The target is 5-formyltetrahydrofolate cyclo-ligase from Flavobacteriaceae, an enzyme of folate metabolism; the sequence shown may be one domain of it.

Target sequence: MNKQALRTLYKQKRAAITPTQQALLSQQIALQTLQLPIWDKQVFHCFLSILSFGEVDTSYLIRLILERGKQLVVSRTVMETVRMEHFLYDPSLIQTNNKWHIPEPQGGTLVKSEEIEVVFIPLLAYDIKGNRVGYGKGFYDHFLAECLTTTLKVGLSFFLPETAIEGIRKEDIPLDYVLTPERVFKF

The binder is a minibinder of 69 residues, and its second and third helices and the tail after them face the target.

Starting design: ERWVEEALGDPDFVAIFEAAWERHKPAVRASAEADGRDPDDLTDEEWEEAKRNFLEYYILVEGPSPDDQ

Backbone model:
């Protein structure tokens, strides 16, 4: 299937996940991180979930990262430039009083992309080779291109991989792992 | 905006968006509470504005976009 068809299909699949299932499955995904060889790293990036989109709820994963004494980096989007700004996590600076009512950092200590050792990545679909389909706007493609090649790229999904994704470009950056509620995929 | 109108003409997009909006309403209420307001006092006009802003954000993030290839 091509990327656009997969975006439509997986947005429908996400919409079918109930809020109760979203919470339960997201807790299971957070526990799957304990199997990954990431915990010798210190600087972790994780997105702040937009729960109404049906995303994996990262609050459980974020709690686990913080409980293990790691530095957490979160971001806000700059829509005009299709970029992300990265800040050290400070819960007192996370606000939802923007005009869209989404959680984002209101500032803080900036972090450069090359300082980030592990990135948790929202996605709609992925395949058995670690190729991914995001929302199609390029935010994570730009972000990951700025990271070191050694930065571990971990996708989060409720769903199993596709056999193959059509239209993968040479410059597209694949995942190292995907976490699902029941298992880990390594690529 | 042209592609806003194209998105709203797709019934699958509209159904998915309306479900997302229903799940987003608690975030709008929580924001009002953080500003010191009773969320039950939000007017119909304020709710319509919140929905329109959310739609614009939803389309920017999740809406139709050119394929990469």
């Amino acid at each position: 299937m091509n990327k656009q068809a997969l975006r439509t299909l997986y947005k429908q699949k996400r919409a079918a996940i109930t809020p109760t299932q979203q919470a339960l499955l997201s807790q299971q995904i957070a526990l799957q991180t304990l199997q990954l060889p990431i915990w010798d790293k210190q600087v972790f990036h994780c997105f702040l979930s937009i729960l109404s989109f049906g995303e994996v709820d990262t609050s459980y994963l974020i709690r686990l990262i913080l409980e293990r004494g790691k530095q957490l980096v979160v971001s806000r989007t700059v829509m005009e430039t299709v970029r992300m700004e990265h800040f050290l996590y400070d819960p007192s600076l996370i606000q939802t009083n923007n005009k869209w009512h989404i959680p984002e950092p209101q500032g803080g200590t900036l972090v450069k992309s090359e300082e980030i050792e592990v990135v948790f990545i929202p996605l709609l679909a992925y395949d058995i080779k670690g190729n991914r389909v995001g929302y199609g706007k390029g935010f994570y493609d730009h972000f990951l291109a700025e990271c070191l090649t050694t930065t571990l790229k971990v996708g989060l999904s409720f769903f199993l991989p596709e056999t193959a994704i059509e239209g993968i470009r040479k410059e597209d950056i694949p995942l190292d792992y995907v976490l699902t509620p029941e298992r880990v995929f390594k690529f | 905006e042209r592609w806003v109108e194209e998105a709203l003409g797709d019934p699958d997009f509209v159904a998915i968006f309306e479900a997302a909006w229903e799940r987003h309403k608690p975030a709008v209420r929580a924001s009002a509470e953080a500003d010191g307001r009773d969320p039950d006092d939000l007017t119909d006009e304020e709710w319509e504005e919140a929905k329109r802003n959310f739609l614009e954000y939803y389309i920017l993030v999740e809406g139709p976009s050119p394929d990469d290839q």

All the structures and binding outcomes described here are computed predictions; none has been measured.

The site on the target combines three kinds of surface. One is a basic helix carrying Lys3, Arg7, Lys11 and Arg14. Another is a greasy patch formed by Ile50, Phe53, Met79, Trp100 and Ile102. The third is a set of polar loops, with Thr96, Lys99 and His101 on one side and Tyr135, Gly136 and Lys137 on the other.

In the starting design, binder helix 2 brings Ile16, Arg23, His24, Val28 and Ser31 to the site. Helix 3 lays Tyr57 over the greasy patch and sets Glu62 against the basic helix. The tail adds Asp67, which forms a salt bridge with the target's Arg7.

## Mutant 1: positions 60 and 69

The substitutions are leucine 60 to arginine, in helix 3, and glutamine 69 to phenylalanine, at the end of the tail. Together they are expected to leave affinity about the same, so the starting design remains the best design so far. Leu60 only grazes the target's Lys137, and so does Arg60. Residue 69 has no lasting contact in either form. Changes at such loosely engaged positions probably have little to act on.

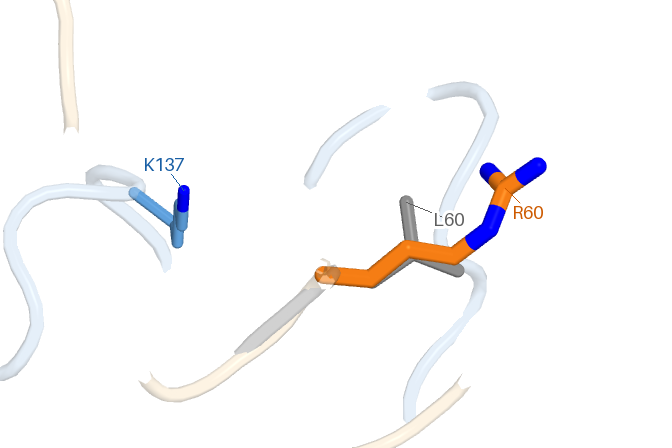
Leucine 60 to arginine near the target's Lys137, with the old side chain gray, the new one orange and the target's residues blue. The close-ups each come from a single predicted structure, whose polar contacts are dashed; the text counts only contacts that most of the models share.

## Mutant 2: positions 35 and 61

This mutant combines aspartate 35 to leucine, in helix 2, with valine 61 to isoleucine, in helix 3. Affinity is expected to hold steady, and neither substitution is kept. Residue 35 brushes the target's Asn97 before and after. Val61 rests against Phe53 and Tyr135; the larger Ile61 keeps both and also reaches Met79 and Phe139. That extra greasy contact brings no predicted gain.

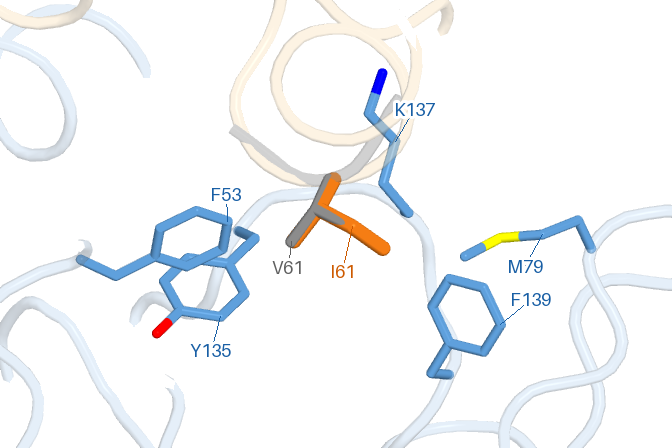
Valine 61 to isoleucine beside the target's Phe53, Met79, Tyr135, Lys137 and Phe139.

## Mutant 3: positions 59 and 61

Here isoleucine 59 becomes methionine and valine 61 becomes alanine, both in helix 3. The pair is expected to make no real difference to affinity, and the best design so far stands. Ile59 has a backbone hydrogen bond to the target's Lys137, which Met59 loses. The small Ala61 still touches Phe53 but no longer Tyr135. Elsewhere, the backbone of the binder's Asn53 gains a hydrogen bond to Trp100, which may offset part of the loss.

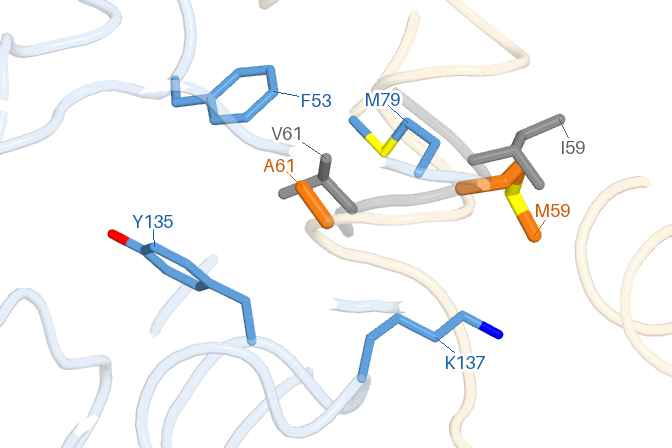
Valine 61 to alanine and isoleucine 59 to methionine, with the target's Phe53, Met79, Tyr135 and Lys137.

## Mutant 4: position 57

One substitution is made, tyrosine 57 to phenylalanine, in the middle of helix 3. It is expected to leave affinity essentially unchanged, and it is not carried forward. Tyr57 sits on the target's Ile50, Phe53, Met79, Trp100 and Ile102, and Phe57 covers the same five. The hydroxyl, the only thing removed, makes no recorded hydrogen bond to the target, so its loss probably costs little.

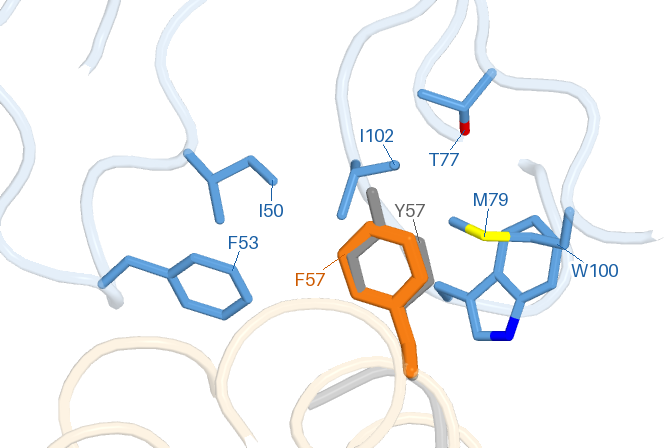
Tyrosine 57 to phenylalanine over the target's Ile50, Phe53, Thr77, Met79, Trp100 and Ile102.

## Mutant 5: position 24

Histidine 24, in helix 2, is changed to tyrosine. This substitution is expected to reduce affinity, and the histidine stays. His24 hydrogen-bonds to the target's Ser52 and to the backbone of Trp100, and it lies against Ser52 and His101. With Tyr24, the model no longer places the binder reliably, so there are no new contacts to trust. Tyrosine is larger than histidine and may not fit where those bonds are made.

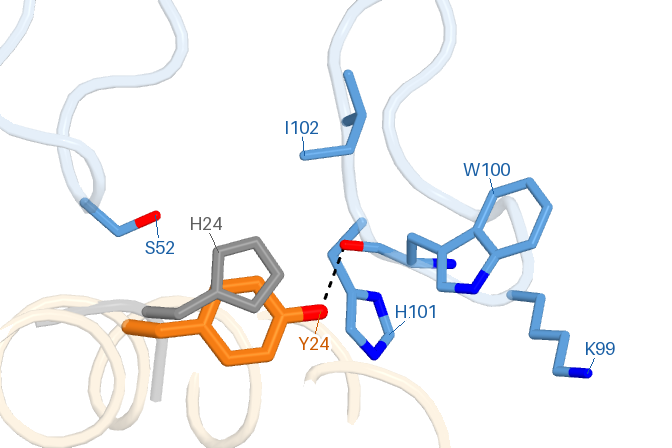
Histidine 24 to tyrosine near the target's Ser52, Lys99, Trp100, His101 and Ile102.

## Mutant 6: positions 31 and 57

Serine 31 to aspartate, in helix 2, is joined with tyrosine 57 to phenylalanine. The pair is expected to enhance affinity, and both substitutions carry forward in a new best design so far. Ser31 hydrogen-bonds to the target's His101; Asp31 keeps that bond and adds one to Thr96, touching both residues. Phe57 covers the same greasy patch as Tyr57. Since that change alone made no predicted difference in mutant 4, the gain more likely comes from Asp31, although the two could also work together.

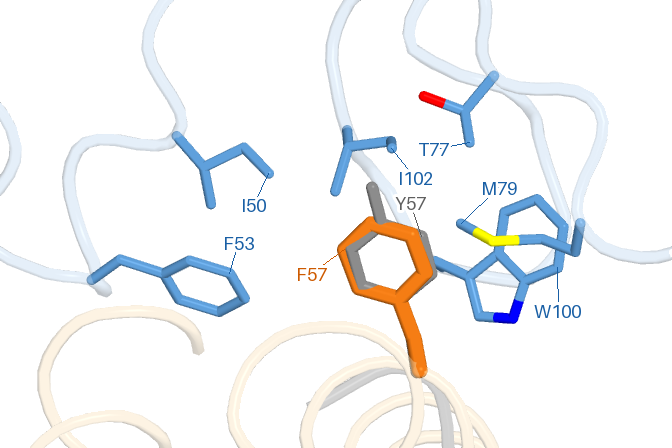
Tyrosine 57 to phenylalanine over the target's Ile50, Phe53, Thr77, Met79, Trp100 and Ile102.

## Mutant 7: position 57

Phenylalanine 57 now becomes histidine. The mutant is expected to reduce affinity, so Phe57 is retained. His57 still meets the target's Met79, Trp100 and Ile102 but gives up Ile50 and Phe53. The backbone hydrogen bond from the binder's Pro64 to Lys137 also disappears, and the binder's Glu62 comes close to the target's Glu55, which has the same charge. A likely reason for the loss is that histidine is more polar than phenylalanine and suits a greasy patch less well.

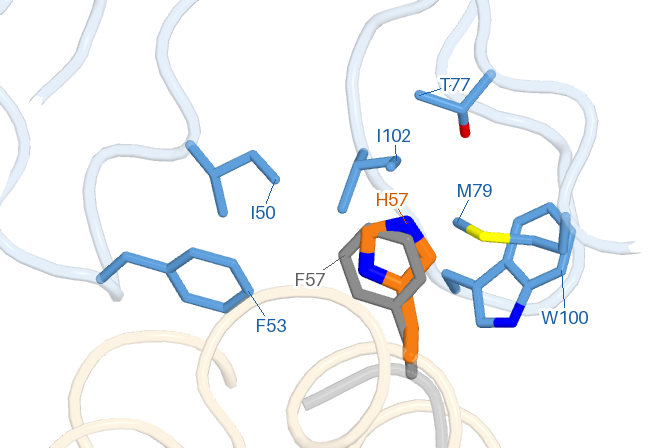
Phenylalanine 57 to histidine at the target's Ile50, Phe53, Thr77, Met79, Trp100 and Ile102.

## Mutant 8: position 60

Leucine 60 is replaced by methionine. Affinity is expected to stay about level, and the leucine remains. In the current best design so far, Leu60 lies against the target's Met79, and Met60 does the same. Both side chains are greasy and similar in size, which probably makes them interchangeable here.

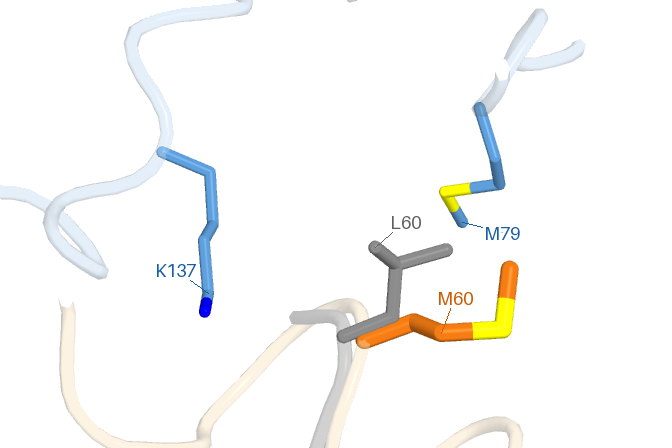
Leucine 60 to methionine beside the target's Met79 and Lys137.

## Mutant 9: positions 56 and 62

Two acidic residues of helix 3 change together: glutamate 56 to proline and glutamate 62 to aspartate. The mutant is expected to reduce affinity greatly, and both glutamates stay. Glu56 only skims the target's Lys99. Glu62 does much more, with salt bridges to Lys11 and Arg14, a backbone hydrogen bond to Lys11, and contact with Phe53 and Tyr135. None of this can be followed in the mutant, because its predicted placement is unreliable. Proline commonly disrupts helices, so it is a plausible culprit, but the two substitutions were not tested apart.

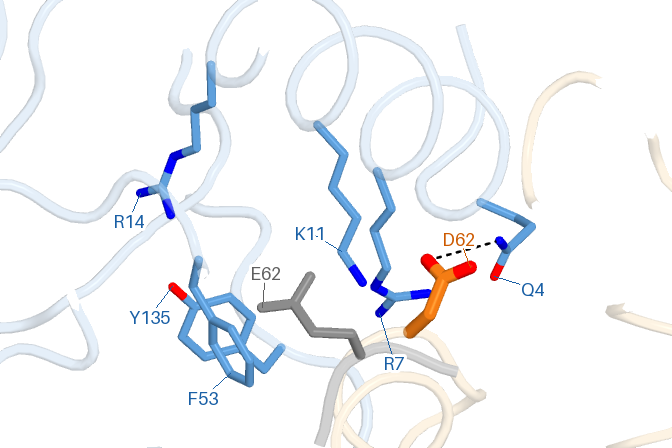
Glutamate 62 to aspartate near the target's Gln4, Arg7, Lys11, Arg14, Phe53 and Tyr135.

## Mutant 10: positions 64 and 67

In the tail, proline 64 becomes glutamate and aspartate 67 becomes alanine. The combination is expected to have little effect on affinity, and neither change is adopted. Pro64 loses its backbone hydrogen bond to the target's Lys137, while Glu64 settles against Gln4 instead. Asp67 makes only glancing contact with Gly136 and Arg169 in this best design so far, and Ala67 keeps only the touch to Arg169. The binder's Ser65 also loses a hydrogen bond to the backbone of Gly136. The tail seems able to absorb these shifts.

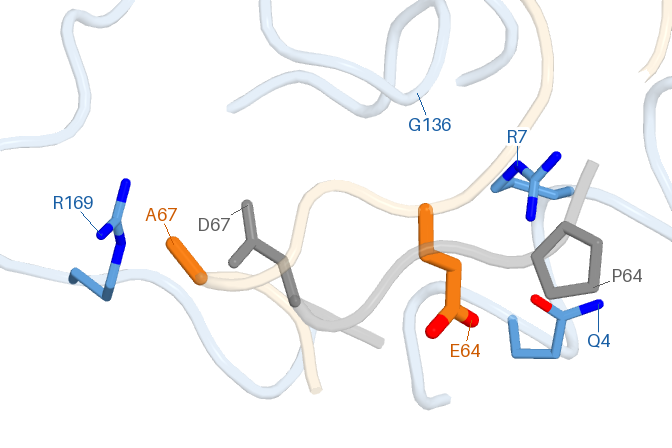
Proline 64 to glutamate and aspartate 67 to alanine, with the old binder laid onto the new pose and the target's Gln4, Arg7, Gly136 and Arg169 shown.

## Mutant 11: positions 16 and 57

Isoleucine 16 to leucine, in helix 2, is paired with phenylalanine 57 to leucine, in helix 3. Together they are expected to enhance affinity, and both enter the new best design so far. Leu16 keeps its predecessor's contacts with the target's Lys11 and Gln12. Leu57 touches Phe53, Trp100 and Ile102 but gives up Ile50 and Met79. Meanwhile, the backbones of the binder's Asn53, Leu60 and Gly63 gain hydrogen bonds, the first to Trp100 and the other two to Lys137, while Glu62 loses its salt bridge with Lys11. The new backbone bonds may account for the gain, but neither substitution can be credited alone.

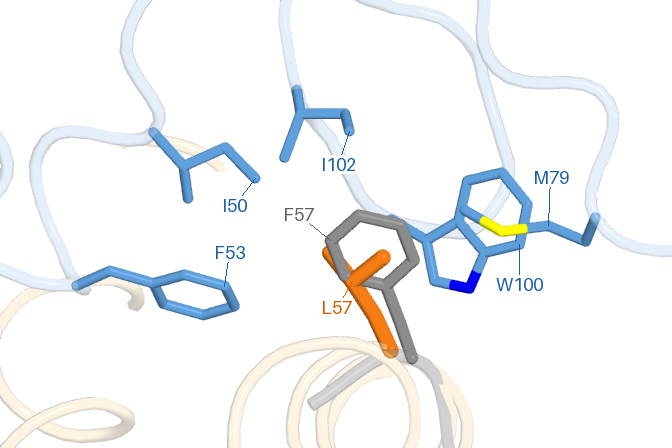
Phenylalanine 57 to leucine near the target's Ile50, Phe53, Met79, Trp100 and Ile102.

## Mutant 12: position 63

Glycine 63, just after helix 3, is changed to leucine. Predicted affinity barely moves, and the glycine stays. The backbone at position 63 keeps its hydrogen bond to the target's Lys137, but the backbones of Leu60 and Pro64 lose theirs, and Ser65 leaves Gly136. The contacts alone do not explain why these losses carry no predicted cost.

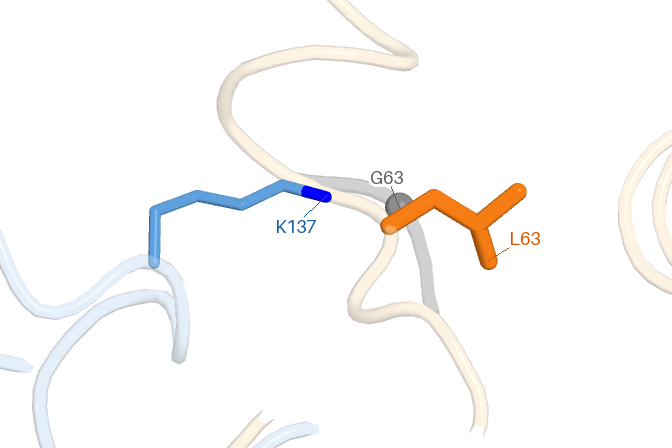
Glycine 63 to leucine beside the target's Lys137.

## Mutant 13: positions 31 and 57

Aspartate 31 goes back to serine, and leucine 57 goes back to tyrosine. This double mutant is expected to reduce affinity, so Asp31 and Leu57 are kept. Ser31 still hydrogen-bonds to the target's His101 but loses Thr96. Tyr57 regains Ile50 and Met79, so it touches more of the greasy patch than Leu57 does, yet the mutant fares worse. The backbone bond from Leu60 to Lys137 is lost as well. The missing Thr96 bond may contribute, but the test does not separate the two positions.

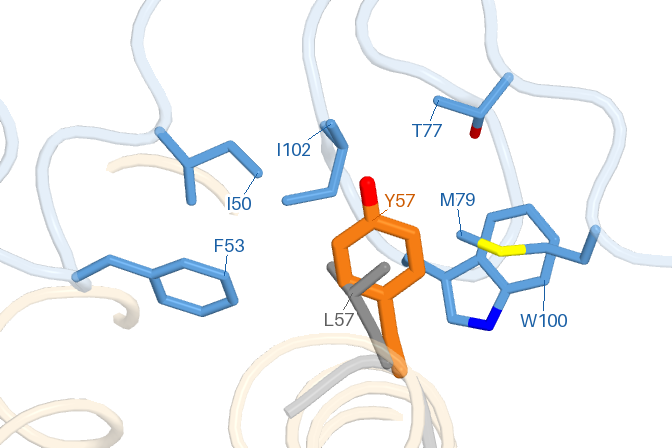
Leucine 57 to tyrosine over the target's Ile50, Phe53, Thr77, Met79, Trp100 and Ile102.

## Mutant 14: position 60

Leucine 60 to methionine is tried again, this time in the newer background. Once more it is expected to leave affinity much as it was, and leucine stays. Both side chains rest on the target's Met79, and both residues make the backbone hydrogen bond to Lys137. As before, one greasy side chain appears to stand in for the other.

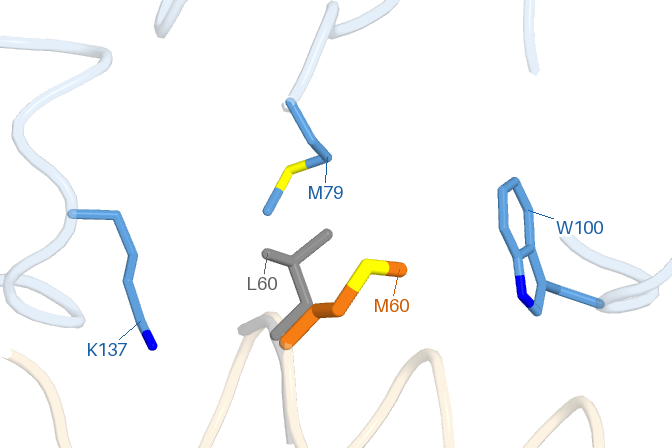
Leucine 60 to methionine near the target's Met79, Trp100 and Lys137.

## Mutant 15: position 59

Isoleucine 59, in helix 3, becomes tryptophan. The substitution is expected to enhance affinity and is carried into a new best design so far. The contacts at position 59 do not show why: Ile59 has a backbone hydrogen bond to the target's Lys137, while Trp59 merely grazes that residue. Elsewhere, Ser65 leaves Lys137 and Asp67 gains a salt bridge with Arg7. That pairing of opposite charges may help, but the cause remains unclear.

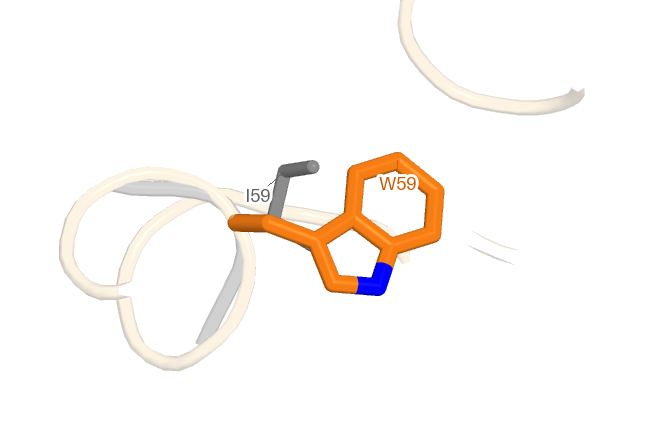
Isoleucine 59 to tryptophan, with no target residue close enough to be drawn.

## Mutant 16: positions 62 and 65

Glutamate 62 to tyrosine is combined with serine 65 to aspartate. The net effect on affinity is expected to be negligible, and neither substitution is kept. Glu62 has a salt bridge with the target's Arg14 and a backbone hydrogen bond to Lys11. Tyr62 replaces these with hydrogen bonds to Arg14 and the backbone of Phe53, plus contact with Lys11, Arg14 and Leu124. Asp65 turns Ser65's hydrogen bond to Arg7 into a salt bridge and bonds to the backbone of Lys137, while Gly63 loses its own backbone bond there. Gains and losses may roughly cancel.

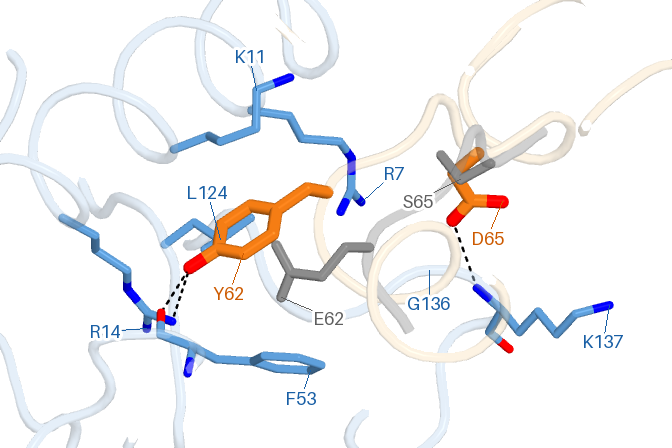
Glutamate 62 to tyrosine and serine 65 to aspartate, with the target's Arg7, Lys11, Arg14, Phe53, Leu124, Gly136 and Lys137.

## The final design and what this target wants

The best design overall is the one from mutant 15. It differs from the start by leucine 16, aspartate 31, leucine 57 and tryptophan 59, and is expected to bind far more strongly than the starting design.

Final design: ERWVEEALGDPDFVALFEAAWERHKPAVRADAEADGRDPDDLTDEEWEEAKRNFLELYWLVEGPSPDDQ

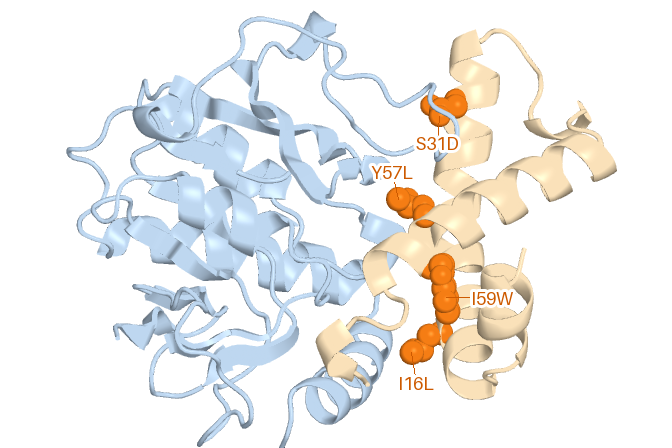
The whole final complex, with the target pale blue, the binder pale orange, and the side chains that differ from the start as orange spheres.

The predictions favor a binder that meets each surface with matching chemistry. In helix 2, they favor histidine at position 24, where it bonds to the target's Ser52 and the Trp100 backbone; the larger tyrosine fares worse. Position 31 appears to want a short acidic side chain that reaches both Thr96 and His101, though every test of it also changed position 57.

Position 57 faces the greasy patch and favors a greasy side chain. Phenylalanine matches tyrosine there, histidine is worse, and leucine appears in the best design, though it arrived together with leucine 16. Position 60 accepts leucine or methionine, and position 61 tolerates modest changes in size. Tryptophan at position 59 is favored for reasons the contacts leave open.

Against the basic helix, acidic residues such as Glu62, Asp67 and Asp68 are a natural match for Lys3, Arg7 and Arg14. Still, mutants 10 and 16 suggest that the tail and position 62 can change without much predicted cost. The clearest things to avoid are a polar histidine at position 57, a bulkier residue in place of His24, and, with less certainty because two changes came together, a proline inside helix 3.